The target is a bacterial protein containing a colicin D immunity protein domain: MTKREQLYYLLEAFKRGEYDIPTFCEAYQDVFYPDIPYDELTHSELAVFDALGEVVARFSPHEDDFKACPGFYRTAKEIEAAIQKASSDLSKQS

The starting binder was this nanobody: QVQLVESGGGLVQSGDSLRLSCTASGRGRKILKMGWYRQAPGKRRELVADITFRFIIYYADSVKGRFTISRDNTKDTVYLQMNSLKPEDTAVYYCNAVDGNQLDRYWGKGTQVTVSS

The two are predicted to dock like this:
């Protein structure tokens, strides 16, 4: 399974309810570890998946992070919204 | 279990530079976030800088422009380059990490940085 195929699989699996937010974030970041799949993605796809990746990397279950770093970390609700936006953006690219 | 070992602290003069490093070790882990906190005598522990696995960085306002955080994901090591040091930077500096296994947070034992005027 290519990294591109893994990224699309994760979006669809999340939509089907197969992942909670912490598990999605871990699985999503694993696709980019250690390297971003530049050669597998179009420019438009890369923009969407990279933007989602930046939000996902900011997910924290630790309340102290939000206190220490105002405006930096993202809640589970914010991650869910970012996933929905990414799926919408990708569908518009046909 | 994740173990964090800091190094690079010391006594320096105002205007000097120091470079801290911290290496995370442990079995079968992935370190998603690393960072530096500091605690001066009689003060609360405060964030200095955080860096995510994707190299997204946060700096406290007090250190912006003077300190640079970086990481090497192949070595699970975080660095803090501290330039233009001031006496108010005097503190114990603690390495912090969040692993990708259960999103648990870990702390190092700390390294002393002392800046004389």
């Amino acid at each position: 399974m290519t990294k591109r195929e893994q990224l699309y699989y994760l979006l669809e699996a999340f939509k089907r309810g197969e992942y909670d937010i912490p598990t999605f974030c871990e699985a999503y970041q694993d696709v980019f570890y250690p390297d971003i799949p530049y050669d597998e993605l179009t420019h438009s796809e890369l923009a969407v998946f990279d933007a989602l990746g930046e939000v996902v990397a900011r997910f924290s279950p630790h309340e102290d992070d939000f206190k220490a770093c105002p405006g930096f970390y993202r809640t589970a609700k914010e991650i869910e919204a970012a996933i929905q936006k990414a799926s919408s953006d990708l569908s518009k690219q046909s | 279990q994740v173990q964090l070992v800091e190094s690079g602290g010391g006594l320096v003069q105002s205007g000097d530079s120091l470079r801290l490093s911290c290496t995370a070790s442990g079995r079968g882990r992935k370190i998603l976030k690393m960072g530096w906190y500091r605690q001066a005598p009689g003060k609360r522990r405060e964030l200095v800088a955080d860096i995510t696995f994707r190299f997204i960085i946060y700096y406290a306002d007090s250190v912006k422009g003077r300190f640079t955080i970086s990481r090497d994901n192949t070595k699970d090591t975080v660095y803090l380059q501290m330039n233009s040091l001031k006496p108010e930077d005097t503190a114990v500096y603690y390495c912090n990490a969040v692993d990708g296994n259960q999103l648990d947070r870990y702390w190092g034992k700390g390294t002393q940085v002392t800046v004389s005027s």

The target site spans helices carrying acidic and polar residues, including E26, Q29, E54 and D65, and loops rich in rings, including Y33, F59, P61, P70, F72 and Y73.

Structures here were computed, and so was each verdict on binding; nothing was measured. Numbering is sequential along each chain, not by an antibody scheme. Each trial mutated the best binder so far, called the reference.

## Trial 1: CDR2 and CDR3

T52V+I57F+Y58S+L103V altered two binding loops of the starting nanobody, which had no reliable placement on the target and so no contacts to read. The variant was predicted to bind worse. It could not be placed either, leaving the loss unexplained.

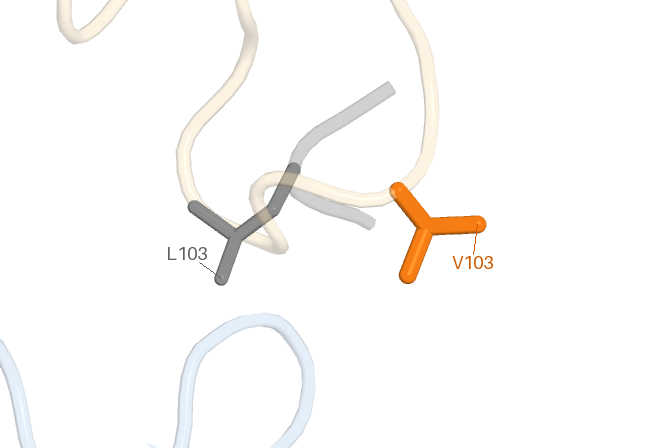
L103V, with the old binder laid onto the new pose, shows the old side chain in gray and the new in orange, with no target residue (blue in other close-ups) near enough to draw. The close-ups each come from a single predicted structure, whose polar contacts are dashed; the text counts only contacts that most of the models share.

## Trial 2: Lysine to arginine

K33R kept the positive charge at a CDR1 position with no established partners. Predicted affinity was about the same and the pose stayed uncertain, so the starting design remained the reference.

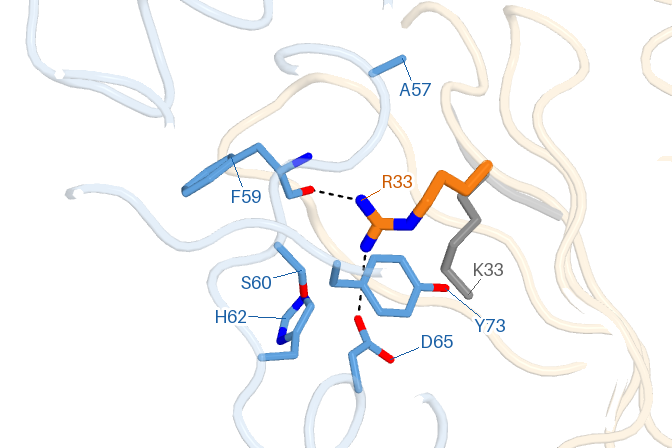
K33R is shown with target H62, D65 and Y73.

## Trial 3: Four loop positions

F53H+I57L+Y58F+N101K changed CDR2 and CDR3 residues whose contacts were likewise unknown. The result was inferior by the score, with no trustworthy pose to suggest why.

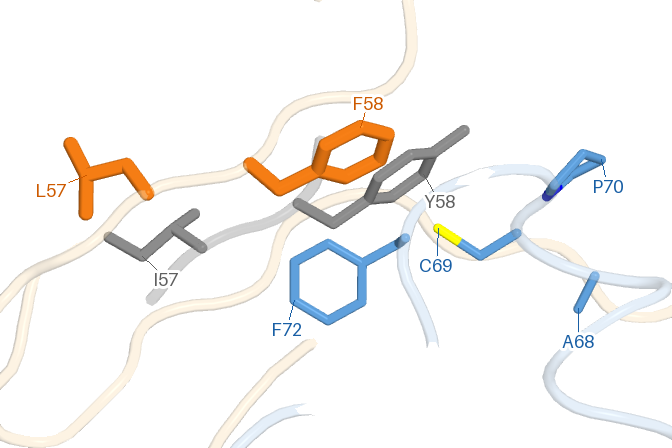
Y58F and I57L appear with target C69, P70 and F72.

## Trial 4: Serine in CDR2

I56S replaced a greasy, branched side chain, also without known partners, with a small polar one. Predicted affinity was far higher, and this became the reference.

The nanobody now had a well-defined pose, with S56 hydrogen-bonding to target E54 and resting against target F72. A hydroxyl probably suits this spot because it can pair with the carboxylate, which isoleucine could only crowd.

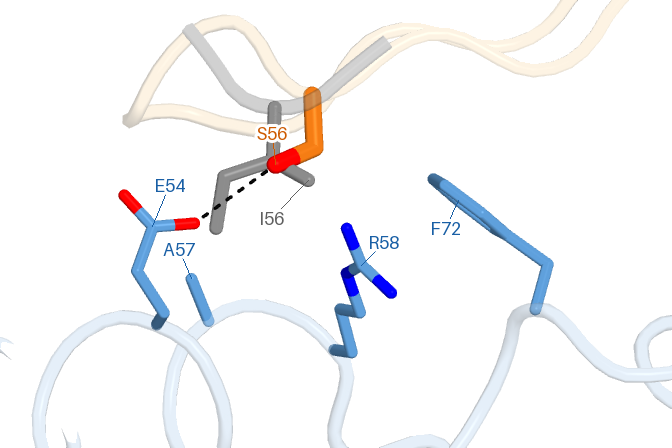
I56S is shown with target E54 and F72.

## Trial 5: Three swaps across two loops

In D50L+F53M+N101Y, the original D50 hydrogen-bonded to target Y73 despite lying near the like-charged target D65. F53 leaned on target Y33, and N101 grazed target P22 and E26. The modelled interaction got much weaker, and the pose became uncertain. Losing the hydrogen bond may have mattered, but the three effects cannot be separated.

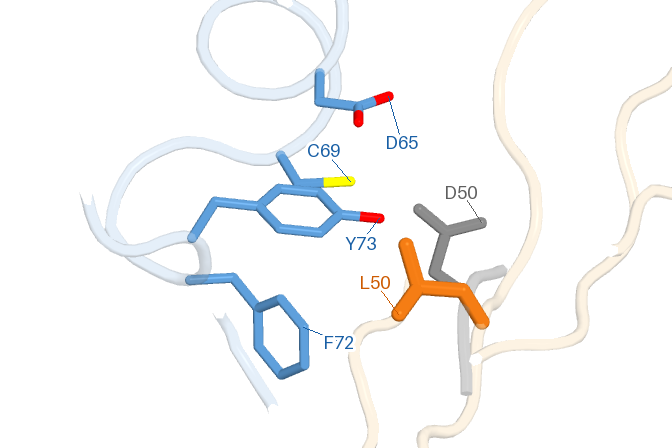
D50L appears with target D65, F72 and Y73.

## Trial 6: Redistributing rings

F53Y+R54F+Y58I+N101S revisited binder positions 53 and 101 and changed two more. R54 lay against target G53 and A57, hydrogen-bonding to the glycine's backbone, while Y58 covered target C69, P70 and F72. This variant was predicted to bind far worse and had no dependable pose. One possible cause is that isoleucine cannot reproduce the flat face of Y58.

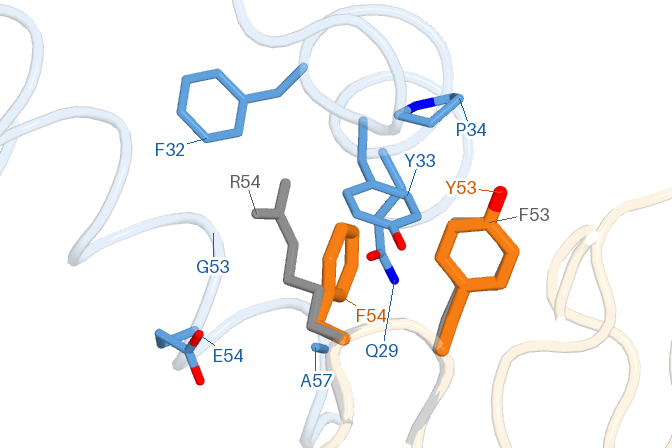
R54F and F53Y, laid onto the earlier pose, appear with target Y33, G53 and A57.

## Trial 7: A hydroxyl and a charge

Y58F+D104R removed the hydroxyl from the ring on target C69, P70 and F72, and reversed a CDR3 charge that had no consistent partner. The pair was predicted to be very harmful. No reliable pose remained, and the contacts do not explain why.

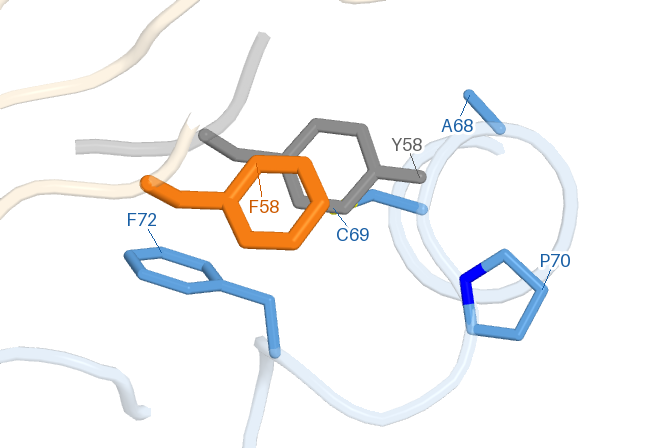
Y58F is shown with target C69, P70 and F72.

## Trial 8: Histidine at 53

F53H put a smaller, more polar ring where phenylalanine met target Y33. Predicted affinity was far lower.

Yet H53 kept that contact and hydrogen-bonded to target Q29. Elsewhere, the binder's L103 backbone gained a hydrogen bond to target H62, while its Q102 left target F59. Perhaps the new bonds did not repay the lost packing and the cost of stripping water from polar groups.

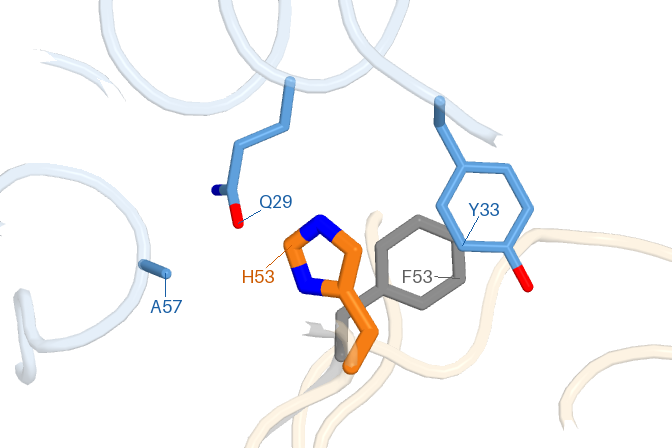
F53H appears with target Q29, Y33 and A57.

## Trial 9: Hydrophobic swaps

L32F+F53M+R54Y changed the leucine on target Q29, the ring on target Y33 and the arginine bonded to the target backbone. The modelled interaction got weaker.

All three new residues touched more of the target, with Y54 spreading over target F32, Y33, G53, E54 and A57, but the backbone hydrogen bond was gone. Broader contact apparently did not mean a better fit.

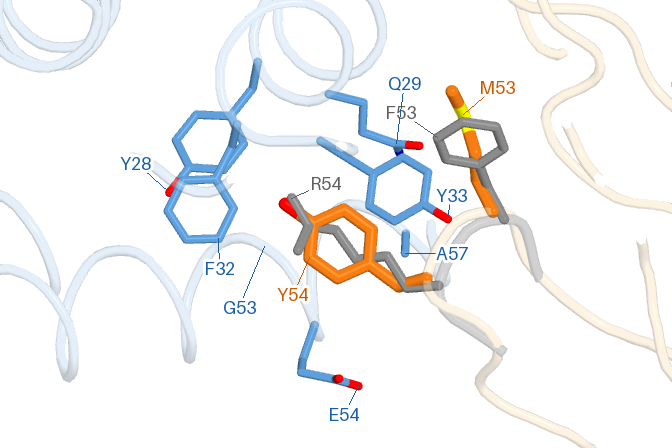
R54Y and F53M are shown with target Q29, F32 and Y33.

## Trial 10: Smaller side chains

L32V+R54V+Y58F+N101S trimmed residues that met, in order, the target's Q29, its G53 and A57, its patch around P70, and its P22 and E26. The variant was superior by the score and became the reference.

V54 settled against target Y33 and A57, and F58 kept the tyrosine's packing. V32 and S101 made only glancing contacts, and S56 lost its bond to target E54. A compact hydrophobe may suit binder position 54, though no mutation was isolated. Y58F, present in two earlier losses, was tolerated in this company.

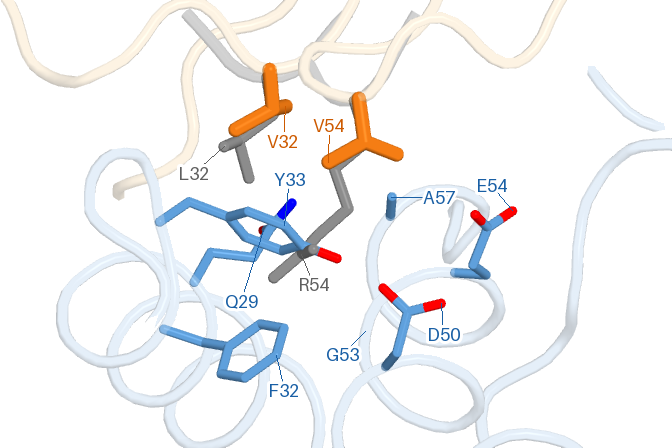
R54V and L32V appear with target Q29, Y33 and A57.

## Trial 11: Serine in CDR3

R105S replaced the arginine that formed a salt bridge with target D65. The design was predicted to bind far worse and could no longer be placed reliably. Since nothing else was mutated, this points to R105 as an anchor: serine has neither its reach nor its charge.

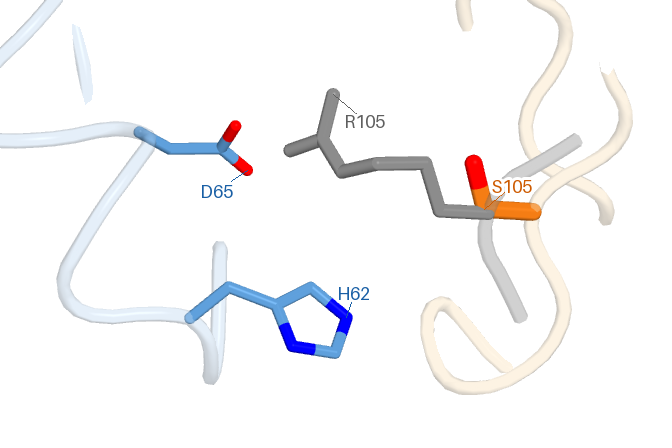
R105S is shown with target H62 and D65.

## Trial 12: Two polar rings

F53H+L103Y changed the phenylalanine on target Y33 and a leucine that only brushed target H62. Predicted affinity was higher, and both mutations were carried forward.

Y103 nestled against target P22, F59 and P61, hydrogen-bonding to target Q29 and, through its backbone, to target H62. H53 also bonded to that glutamine, while binder R29 lost a salt bridge with target E26. Tyrosine's mix of packing and polarity is the likelier source of the gain, since F53H alone had fared badly, although in an earlier reference.

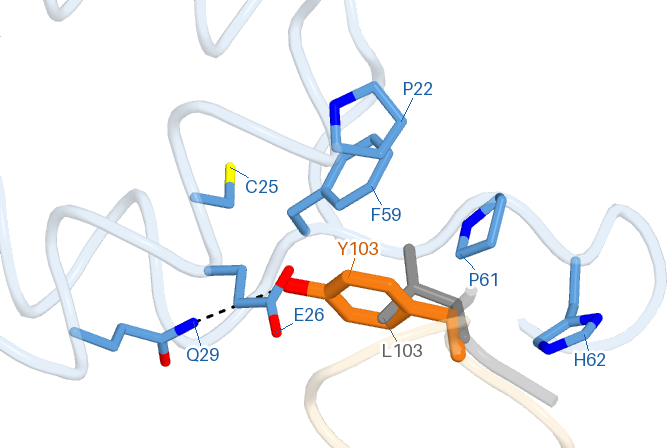
L103Y appears with target P22, Q29, F59 and P61.

## Trial 13: Changing lengths

D50E+V54L+S56G+Y103N altered that tyrosine and three CDR2 residues, which between them touched target Y73, Y33, A57 and F72. The result was far inferior by the score, with no clear pose. Asparagine probably could not fill the ring's place, though the other mutations may have contributed.

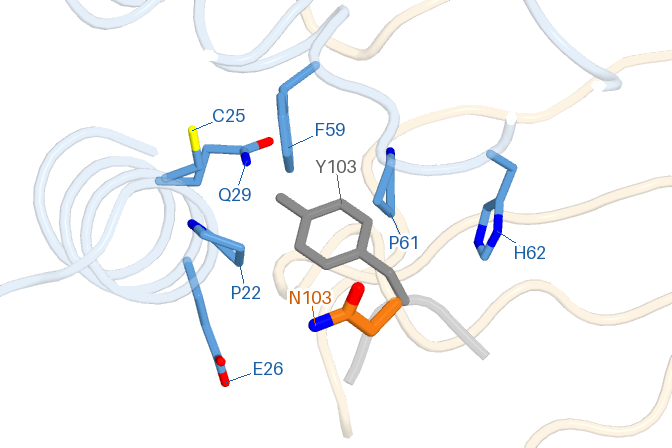
Y103N is shown with target P22, Q29 and F59.

## Trial 14: Lightly engaged positions

In K33V+V98L+G100S, the old lysine skimmed target D65 and Y73, V98 had no regular partner, and G100 just reached target E26. The modelled interaction got stronger, making this the reference.

V33 packed against target Y73, S100 met target E26, and L98 grazed target F59 and H62. Binder R105 gained a hydrogen bond to target Y73, and binder D50 no longer sat near target D65. Snugger packing and less repulsion could both have helped.

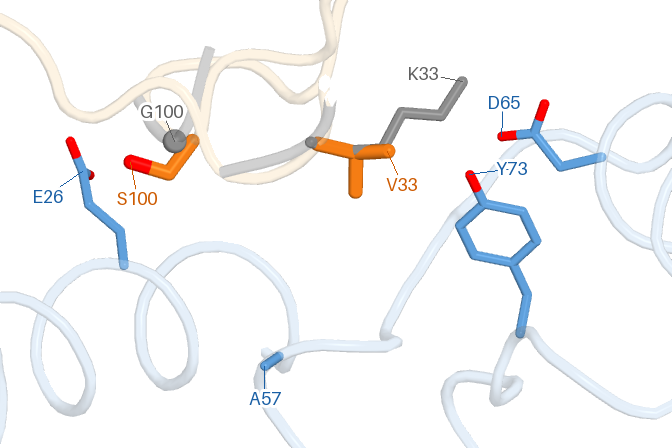
K33V and G100S appear with target E26, D65 and Y73.

## Trial 15: Replacing three hydroxyls

S56D+S100A+Y103R changed the serine on target F72 (by now bonded to target E54 again), the serine on target E26, and the CDR3 tyrosine bonded to target Q29. Predicted affinity was much lower.

The pose shifted: D56 had no lasting contact, A100 moved to target Y33, and R103 merely brushed target H62. Repulsion between D56 and target E54 is a plausible cause, as is the missing ring.

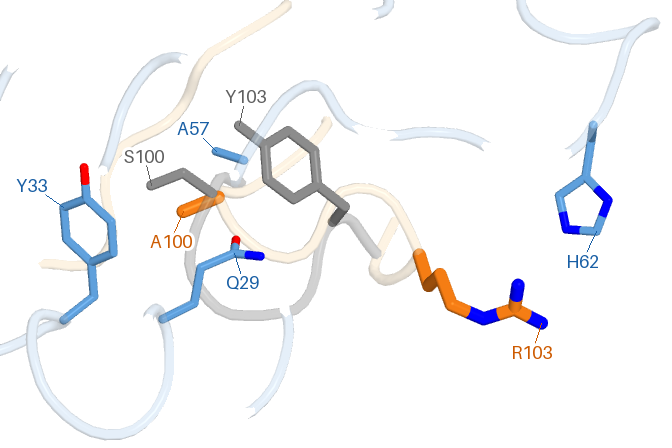
Y103R and S100A, with the old binder laid onto the new pose, appear with target Y33 and H62.

## Trial 16: Adding two hydroxyls

V32T+D50Y replaced a valine at the edge of target Q29 and the aspartate bonded to target Y73. Together they were predicted to be very harmful.

T32 hydrogen-bonded to the backbone of target A57. Y50 lay against target C69, F72 and Y73 without the old bond, while binder L47 and S56 lost their packing on target A68 and F72. The bulky ring may have displaced its neighbours.

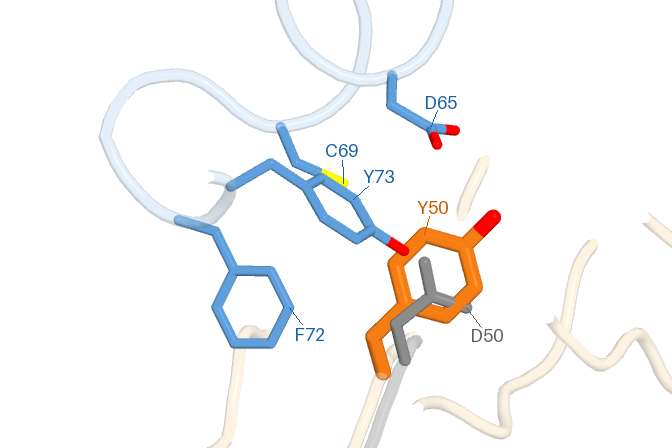
D50Y is shown with target C69, F72 and Y73.

## Trial 17: CDR1 and position 53

In R29Y+K30R+H53T, R29 had no stable partner, K30 rested on target Q29, and H53 engaged target Q29 and Y33. The variant was predicted to bind far worse.

Y29 stayed unengaged and R30 formed a salt bridge with target D30, but T53 and Y103 made no hydrogen bonds to target Q29. The new ion pair seemingly could not offset that disrupted network.

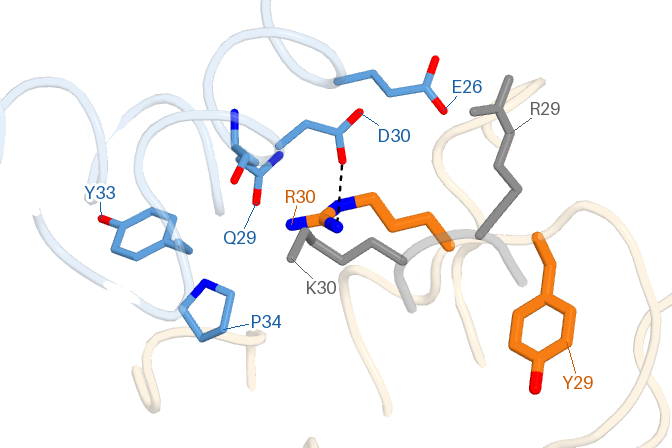
K30R and R29Y appear with target E26, Q29 and D30.

## What the predictions favor

The best design came from trial 14: QVQLVESGGGLVQSGDSLRLSCTASGRGRKIVVMGWYRQAPGKRRELVADITHVFSIFYADSVKGRFTISRDNTKDTVYLQMNSLKPEDTAVYYCNALDSSQYDRYWGKGTQVTVSS

It carried L32V+K33V+F53H+R54V+I56S+Y58F+V98L+G100S+N101S+L103Y, had a confidently modelled interface, and was predicted to bind far better than the start.

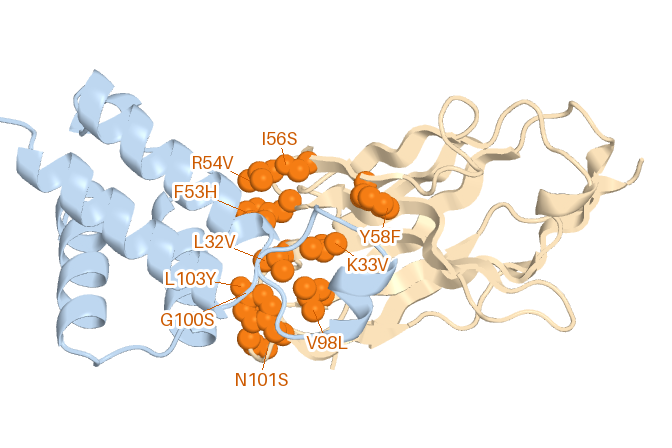
The final complex shows the target in pale blue, the binder in pale orange and the mutated side chains as orange spheres.

The clearest preferences, each backed by a single mutation, are a small hydrogen-bonding residue at binder position 56, beside target E54, and arginine at 105, facing target D65. Combined mutations suggest tyrosine at 103 for the target's P22, F59 and P61, with histidine at 53 favored only alongside it, both bonding to target Q29. They also support a ring at 58 over target P70 and F72, compact hydrophobes at 33 and 54 against target Y73 and Y33, serine at 100 by target E26, and aspartate kept at 50 to bond with target Y73.

The predictions argue against shortening R105 and, less directly, against removing the binder's rings at 58 or 103, placing an acid at 56 or adding bulk at 50. Extra contacts gained at the expense of this core were generally a poor trade.